# Nanobody design against the bacterial ribonuclease VapC

Target, VapC: MILDTNALSAFVDGDVAVGDILRRESRAALPVIVLGEFRYGIAMSRHRSDYEGWLERHLPAFDILTVTEDTAVVYAALRVALKKAAQPIPANDAWIAALALEHRLPVLSRDEHFDVVRGVRRRGW

Starting nanobody: QVQLVESGGGSVQAGGSLRLSCVASGDTSSIHAMGWFRQAPGKEREGVAALSKLFGNTYYADSVKGRFTVSLDNAKNTVYLQMNSLKPEDTALYYCAARGPGGGSILGPEGYKYWGQGTQVTVSA

The site spans helical VapC residues, including Ser9, Asp13, Phe38 and Tyr51, and the loops at Gly14–Asp15 and Ser45–His47. All three of the nanobody's binding loops (CDRs) reach it. Numbering is sequential along each chain, not by an antibody scheme. Structures and binding outcomes alike are computer predictions, not measurements.

Each candidate is made from the current lead, initially the starting nanobody. Changed residues always belong to the binder.

## Phenylalanine 55 to methionine

With phenylalanine 55 changed to methionine, the nanobody is predicted to bind far more weakly than the current lead. The CDR2 ring rests against VapC Ser9, Phe38 and Gly41, whereas methionine reaches only Ser9. A flexible chain probably covers this surface less well than a flat ring.

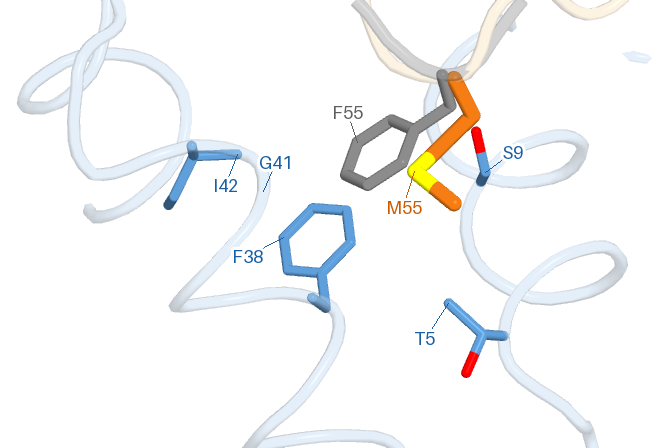
Phenylalanine 55 (gray) to methionine (orange), with VapC Ser9, Phe38 and Gly41 in blue. Dashes in these pictures mark polar contacts in a single prediction; the text counts only contacts that most of the models share.

## Serine 30 and leucine 54 to phenylalanine

Changing serine 30 and leucine 54 to phenylalanine gives a negative predicted binding outlook. Phe30 adds packing against VapC His47, and Phe54 against Gly41, but contacts elsewhere with VapC Ala10, Arg110 and the Asp13 backbone disappear. The added bulk may shift the binder.

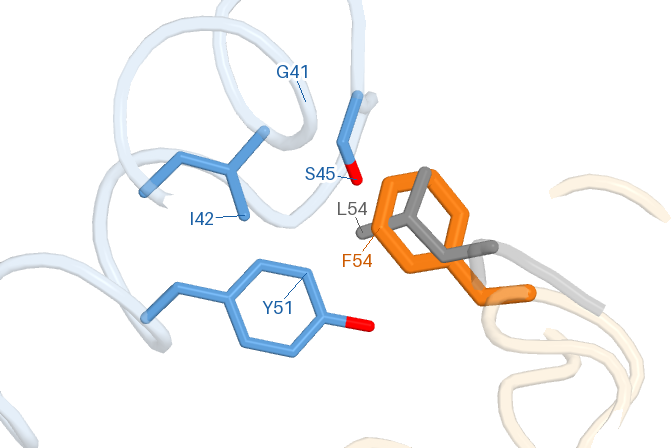
Leucine 54 to phenylalanine, beside VapC Gly41, Ile42, Ser45 and Tyr51.

## Tyrosine 59 to proline, proline 101 to lysine

Here tyrosine 59 becomes proline and proline 101 becomes lysine, and predicted binding falls sharply. In the lead, Tyr59 in CDR2 lies against VapC Ala10, Asp13 and Asp15, while Pro101 in CDR3 meets His47, Asp50 and Tyr51. The candidate cannot be placed reliably, and neither change can be singled out.

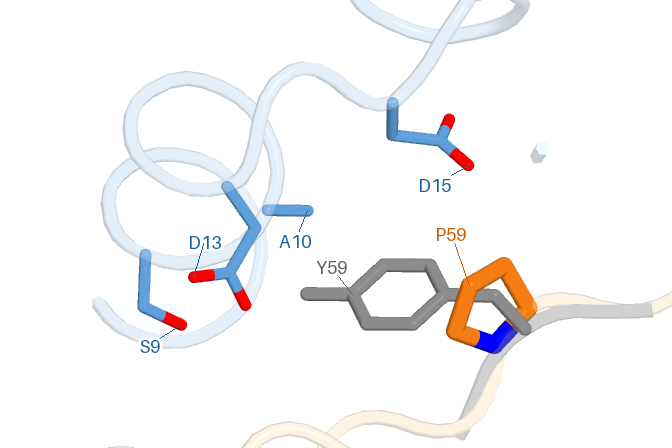
Tyrosine 59 to proline, laid onto the earlier pose near VapC Ala10, Asp13 and Asp15.

## Phenylalanine 55 to glycine

For the phenylalanine 55 to glycine candidate, the modelled interface binds far worse. Glycine has no side chain to offer VapC Ser9, Phe38 and Gly41, and it may also loosen CDR2. No dependable binding arrangement emerges.

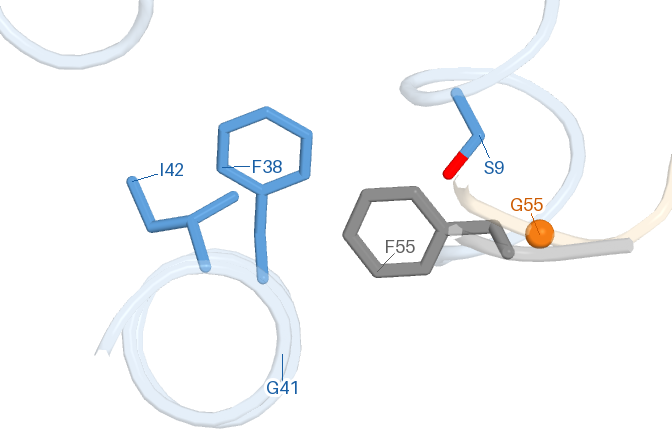
Phenylalanine 55 to glycine, near VapC Ser9, Phe38 and Gly41.

## Tyrosine 59 to aspartate, isoleucine 106 to leucine

Tyrosine 59 to aspartate with isoleucine 106 to leucine looks like a large step backward in predicted binding. The lead's Tyr59 hydrogen-bonds to VapC Asp13, and its Ile106 backbone to Asp13 and Gly14. The new geometry is uncertain, but an aspartate could be repelled by VapC Asp13 and Asp15.

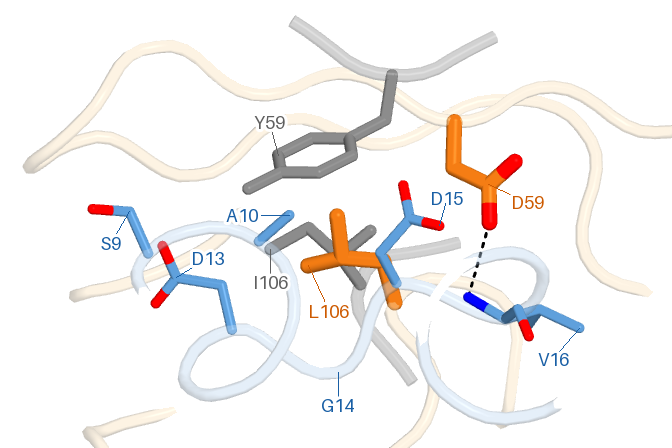
Tyrosine 59 to aspartate and isoleucine 106 to leucine, around VapC Asp13–Asp15.

## Serine 29 to glycine

Serine 29 to glycine yields a better predicted binder and becomes the current lead. This CDR1 position gives up a hydrogen bond to VapC Arg46 and now only grazes Arg46 and His47. The contacts do not explain the gain, though glycine may let the loop adopt a less strained shape.

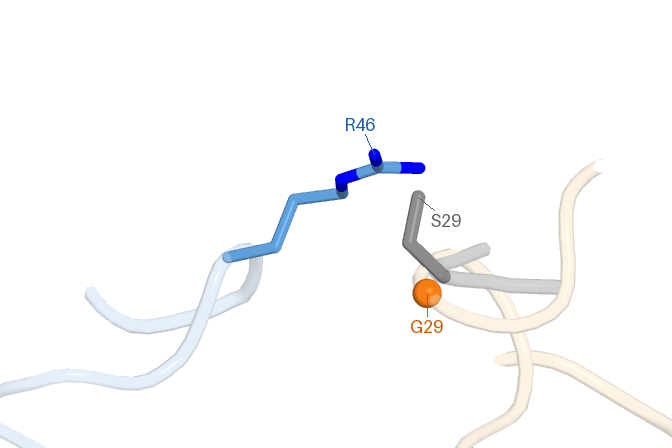
Serine 29 to glycine, beside VapC Arg46.

## Asparagine 57 to phenylalanine

Carrying asparagine 57 to phenylalanine, the nanobody is expected to bind far more weakly. In the current lead, this CDR2 amide hydrogen-bonds to VapC Asn6, including its backbone. A bulky nonpolar ring cannot make such bonds, and the candidate has no trustworthy placement.

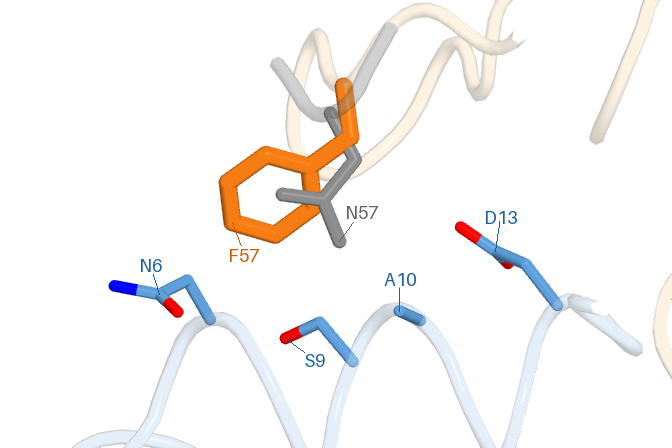
Asparagine 57 to phenylalanine, near VapC Asn6, Ser9 and Asp13.

## Aspartate 27 to glutamate

The computed outlook for aspartate 27 to glutamate is negative. Asp27 in CDR1 forms a salt bridge with VapC Arg46, while glutamate finds no lasting partner. The charge is unchanged, so the extra length probably spoils the geometry.

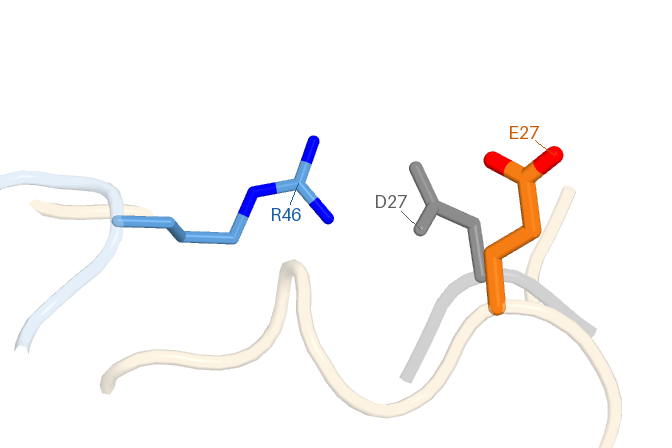
Aspartate 27 to glutamate, beside VapC Arg46.

## Lysine 53 to glutamate, proline 101 to phenylalanine

This candidate pairs lysine 53 to glutamate with proline 101 to phenylalanine. Predicted binding improves, and both changes join the current lead.

Lys53 in CDR2 has no stable contact, but Glu53 hydrogen-bonds to VapC Ser45 and Tyr51, whose hydroxyls suit a carboxylate, and lies against His47. Phe101 keeps proline's contacts with VapC Asp50 and Tyr51 and trades His47 for Val12 and Trp54.

Nearby, the binder's Leu54 leaves VapC Ile42 and gains Ser9 and Val12. The backbone bond to VapC His47 passes from binder Ser30 to Ile31, and the binder's Asp27 loses its salt bridge.

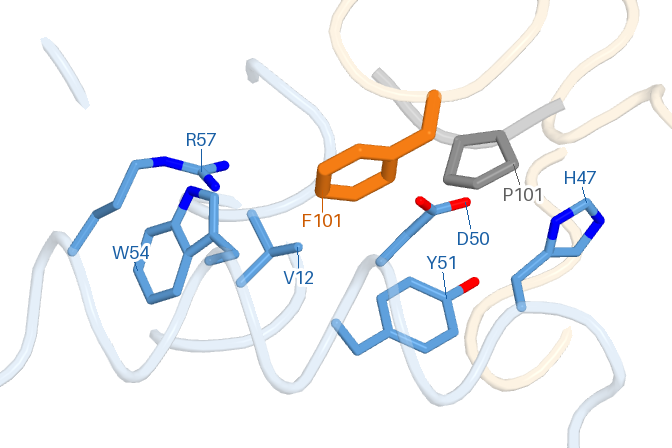
Proline 101 to phenylalanine, among VapC Val12, Asp50, Tyr51 and Trp54.

## Histidine 32 to aspartate, serine 52 to tyrosine

With histidine 32 changed to aspartate and serine 52 to tyrosine, the modelled interface binds far worse. The lead's His32 rests on and hydrogen-bonds to VapC Tyr51, and its Ser52 bonds to VapC Asp13. No reliable complex is predicted, perhaps because of the lost ring, crowding by tyrosine, or both.

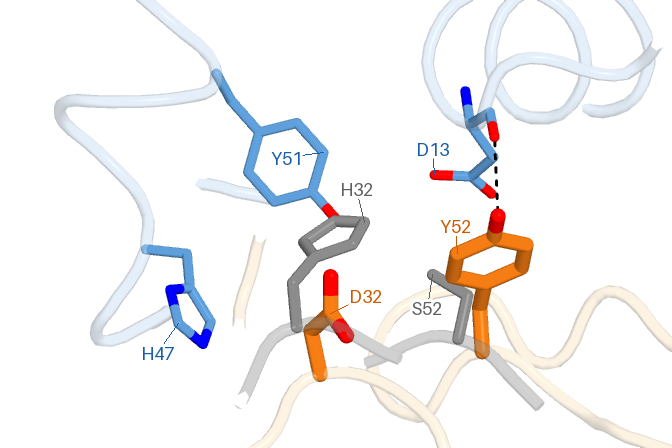
Histidine 32 to aspartate and serine 52 to tyrosine, near VapC Asp13 and Tyr51.

## Tyrosine 59 to glutamate, isoleucine 106 to threonine

Tyrosine 59 to glutamate plus isoleucine 106 to threonine looks like a major predicted setback. The candidate's position on the target is unresolved. Glutamate would bring negative charge toward VapC Asp13 and Asp15, while threonine might weaken the packing that Ile106 provides at VapC Gly14.

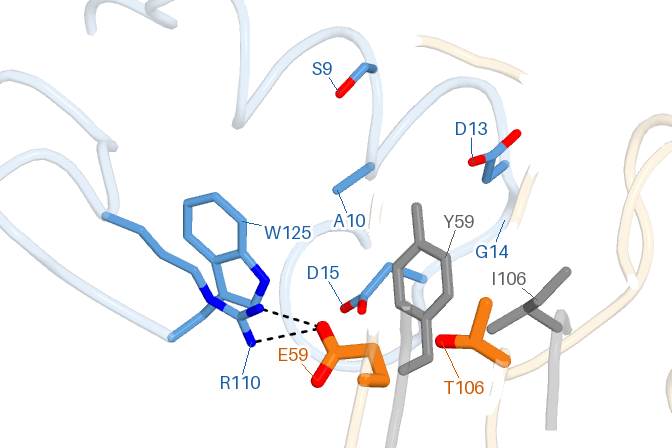
Tyrosine 59 to glutamate and isoleucine 106 to threonine, around VapC Asp13–Asp15.

## Phenylalanine 101 to serine

Phenylalanine 101 to serine is predicted to be about on par with the current lead, which stays. Serine touches VapC Asp50 but loses Val12, Tyr51 and Trp54. The ring thus seems dispensable, suggesting that the earlier gain comes from Glu53 or from removing proline.

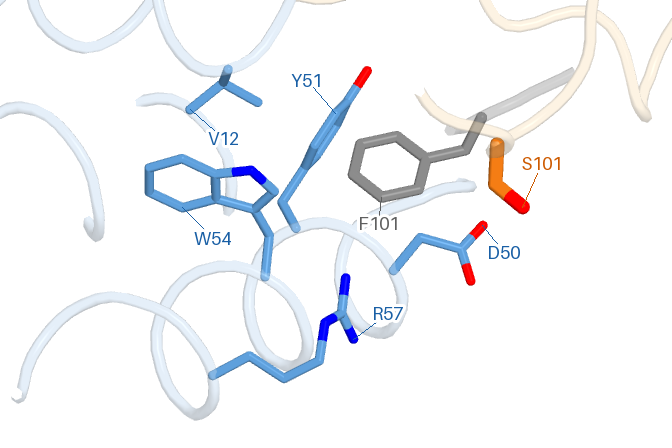
Phenylalanine 101 to serine, near VapC Asp50, Tyr51 and Trp54.

## Tyrosine 59 to phenylalanine

With tyrosine 59 changed to phenylalanine, the predicted interaction is weaker. Without its hydroxyl, the ring loses the hydrogen bond to VapC Asp13 and the packing on Ala10 and Asp13, keeping only Asp15. Binder Glu53 also swaps its hydrogen bonds for a salt bridge with VapC Arg46. The hydroxyl appears to help seat CDR2.

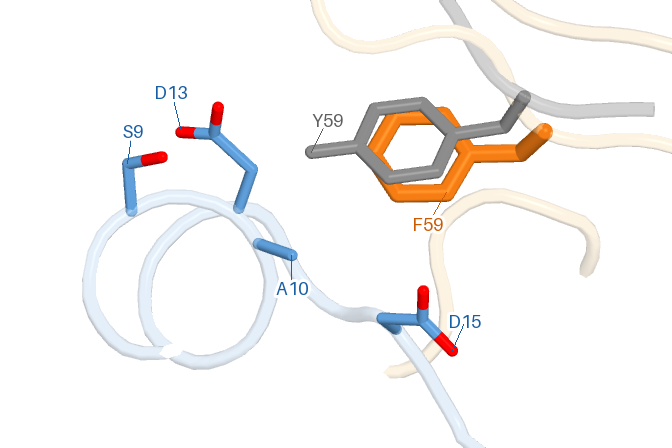
Tyrosine 59 to phenylalanine, beside VapC Ala10, Asp13 and Asp15.

## Phenylalanine 101 to arginine

For phenylalanine 101 to arginine, the predicted outlook is negative. Arginine retains only the contact with VapC Asp50. Serine does the same at no evident cost, so lost packing alone is no explanation. A long, charged chain may be harder to accommodate.

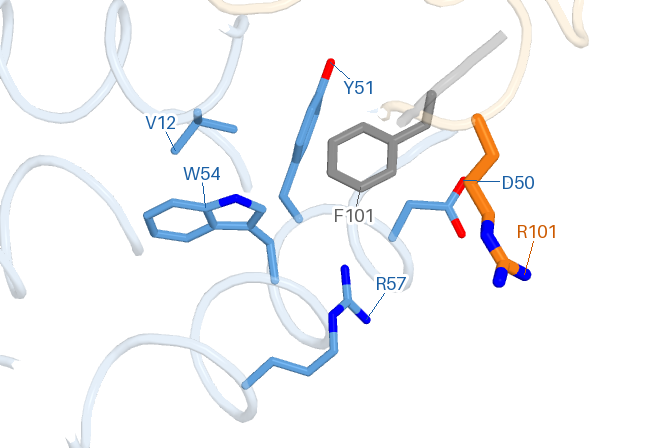
Phenylalanine 101 to arginine, near VapC Asp50, Trp54 and Arg57.

## Arginine 99 to histidine

Here arginine 99 becomes histidine, and computed binding diminishes. Arg99 in CDR3 hydrogen-bonds to the backbone of VapC Asp13, which histidine is probably too short to reach. A new bond from binder Ser105 to the VapC Gly14 backbone apparently does not compensate.

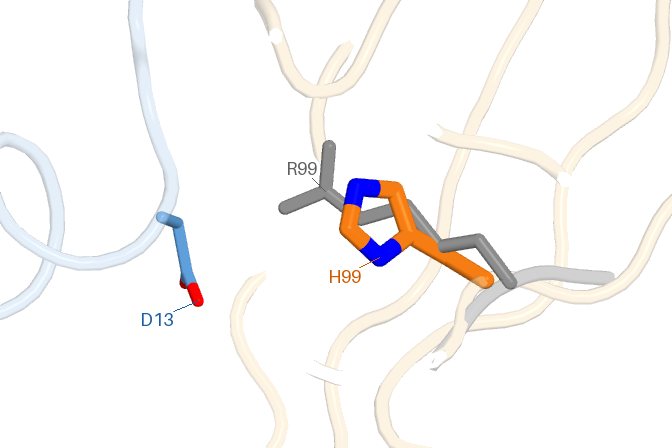
Arginine 99 to histidine, beside VapC Asp13.

## Glycine 29 to aspartate, phenylalanine 55 to isoleucine

For glycine 29 to aspartate with phenylalanine 55 to isoleucine, the modelled interface binds far worse. Asp29 gains a salt bridge to VapC Arg46 and backbone bonds to Arg46 and His47. Ile55, however, loses the ring's contacts, and binder Asn57 and Ile106 lose bonds to VapC Ser9 and Gly14, respectively. The other position 55 candidates make the missing ring the likelier cause.

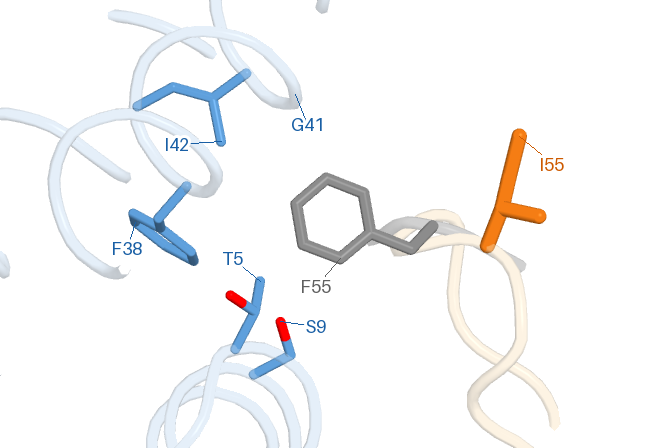
Phenylalanine 55 to isoleucine, near VapC Ser9, Phe38 and Gly41.

## Serine 30 to threonine, isoleucine 31 to asparagine

Serine 30 to threonine with isoleucine 31 to asparagine looks like a wash in the prediction and is not kept. Thr30 gains a backbone hydrogen bond to VapC His47, and Asn31 preserves one. Such bonds may depend little on the side chains.

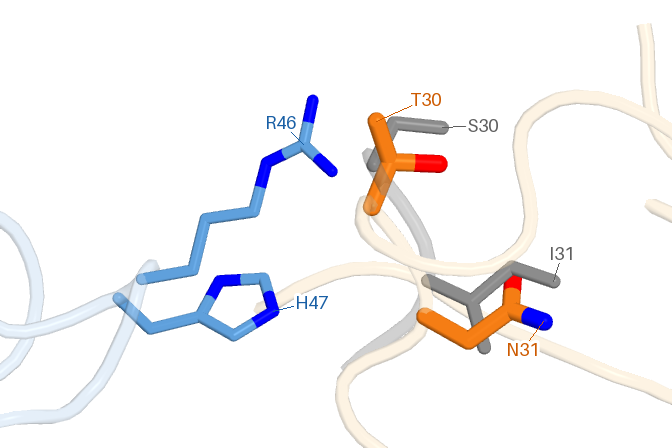
Serine 30 to threonine and isoleucine 31 to asparagine, beside VapC Arg46 and His47.

## The resulting design

The best design carries serine 29 to glycine, lysine 53 to glutamate and proline 101 to phenylalanine. It is predicted to bind far better than the start, with a confidently modelled interface.

Final nanobody: QVQLVESGGGSVQAGGSLRLSCVASGDTGSIHAMGWFRQAPGKEREGVAALSELFGNTYYADSVKGRFTVSLDNAKNTVYLQMNSLKPEDTALYYCAARGFGGGSILGPEGYKYWGQGTQVTVSA

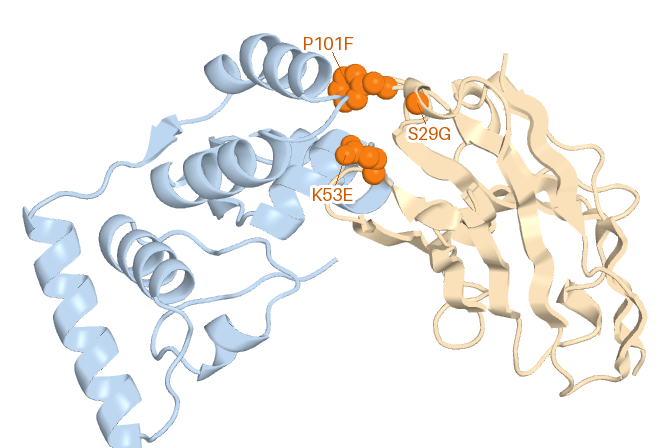
The whole complex, with VapC pale blue, the nanobody pale orange and changed side chains as orange spheres.

## What VapC wants from a binder

The predictions favor an interface built on CDR2: a Phe55 ring against VapC Ser9, Phe38 and Gly41, a nonpolar Leu54 beside it, and Tyr59 with its hydroxyl intact. VapC Asp13 is a hub for hydrogen-bond donors, supplied by binder Ser52, Asn57, Tyr59 and Arg99. Binder His32 and Glu53 engage VapC Tyr51, while the binder's Ile106 backbone holds VapC Gly14.

Glycine is favored over serine at binder position 29. Position 101 accepts phenylalanine or serine, and positions 30 and 31 show some latitude.

The predictions argue against removing the ring at 55, shortening Arg99, or placing phenylalanine at 57 or arginine at 101. Acids at 32 or 59, proline at 59 and added bulk at 52 or 54 also look unfavorable, though that evidence comes only from paired changes.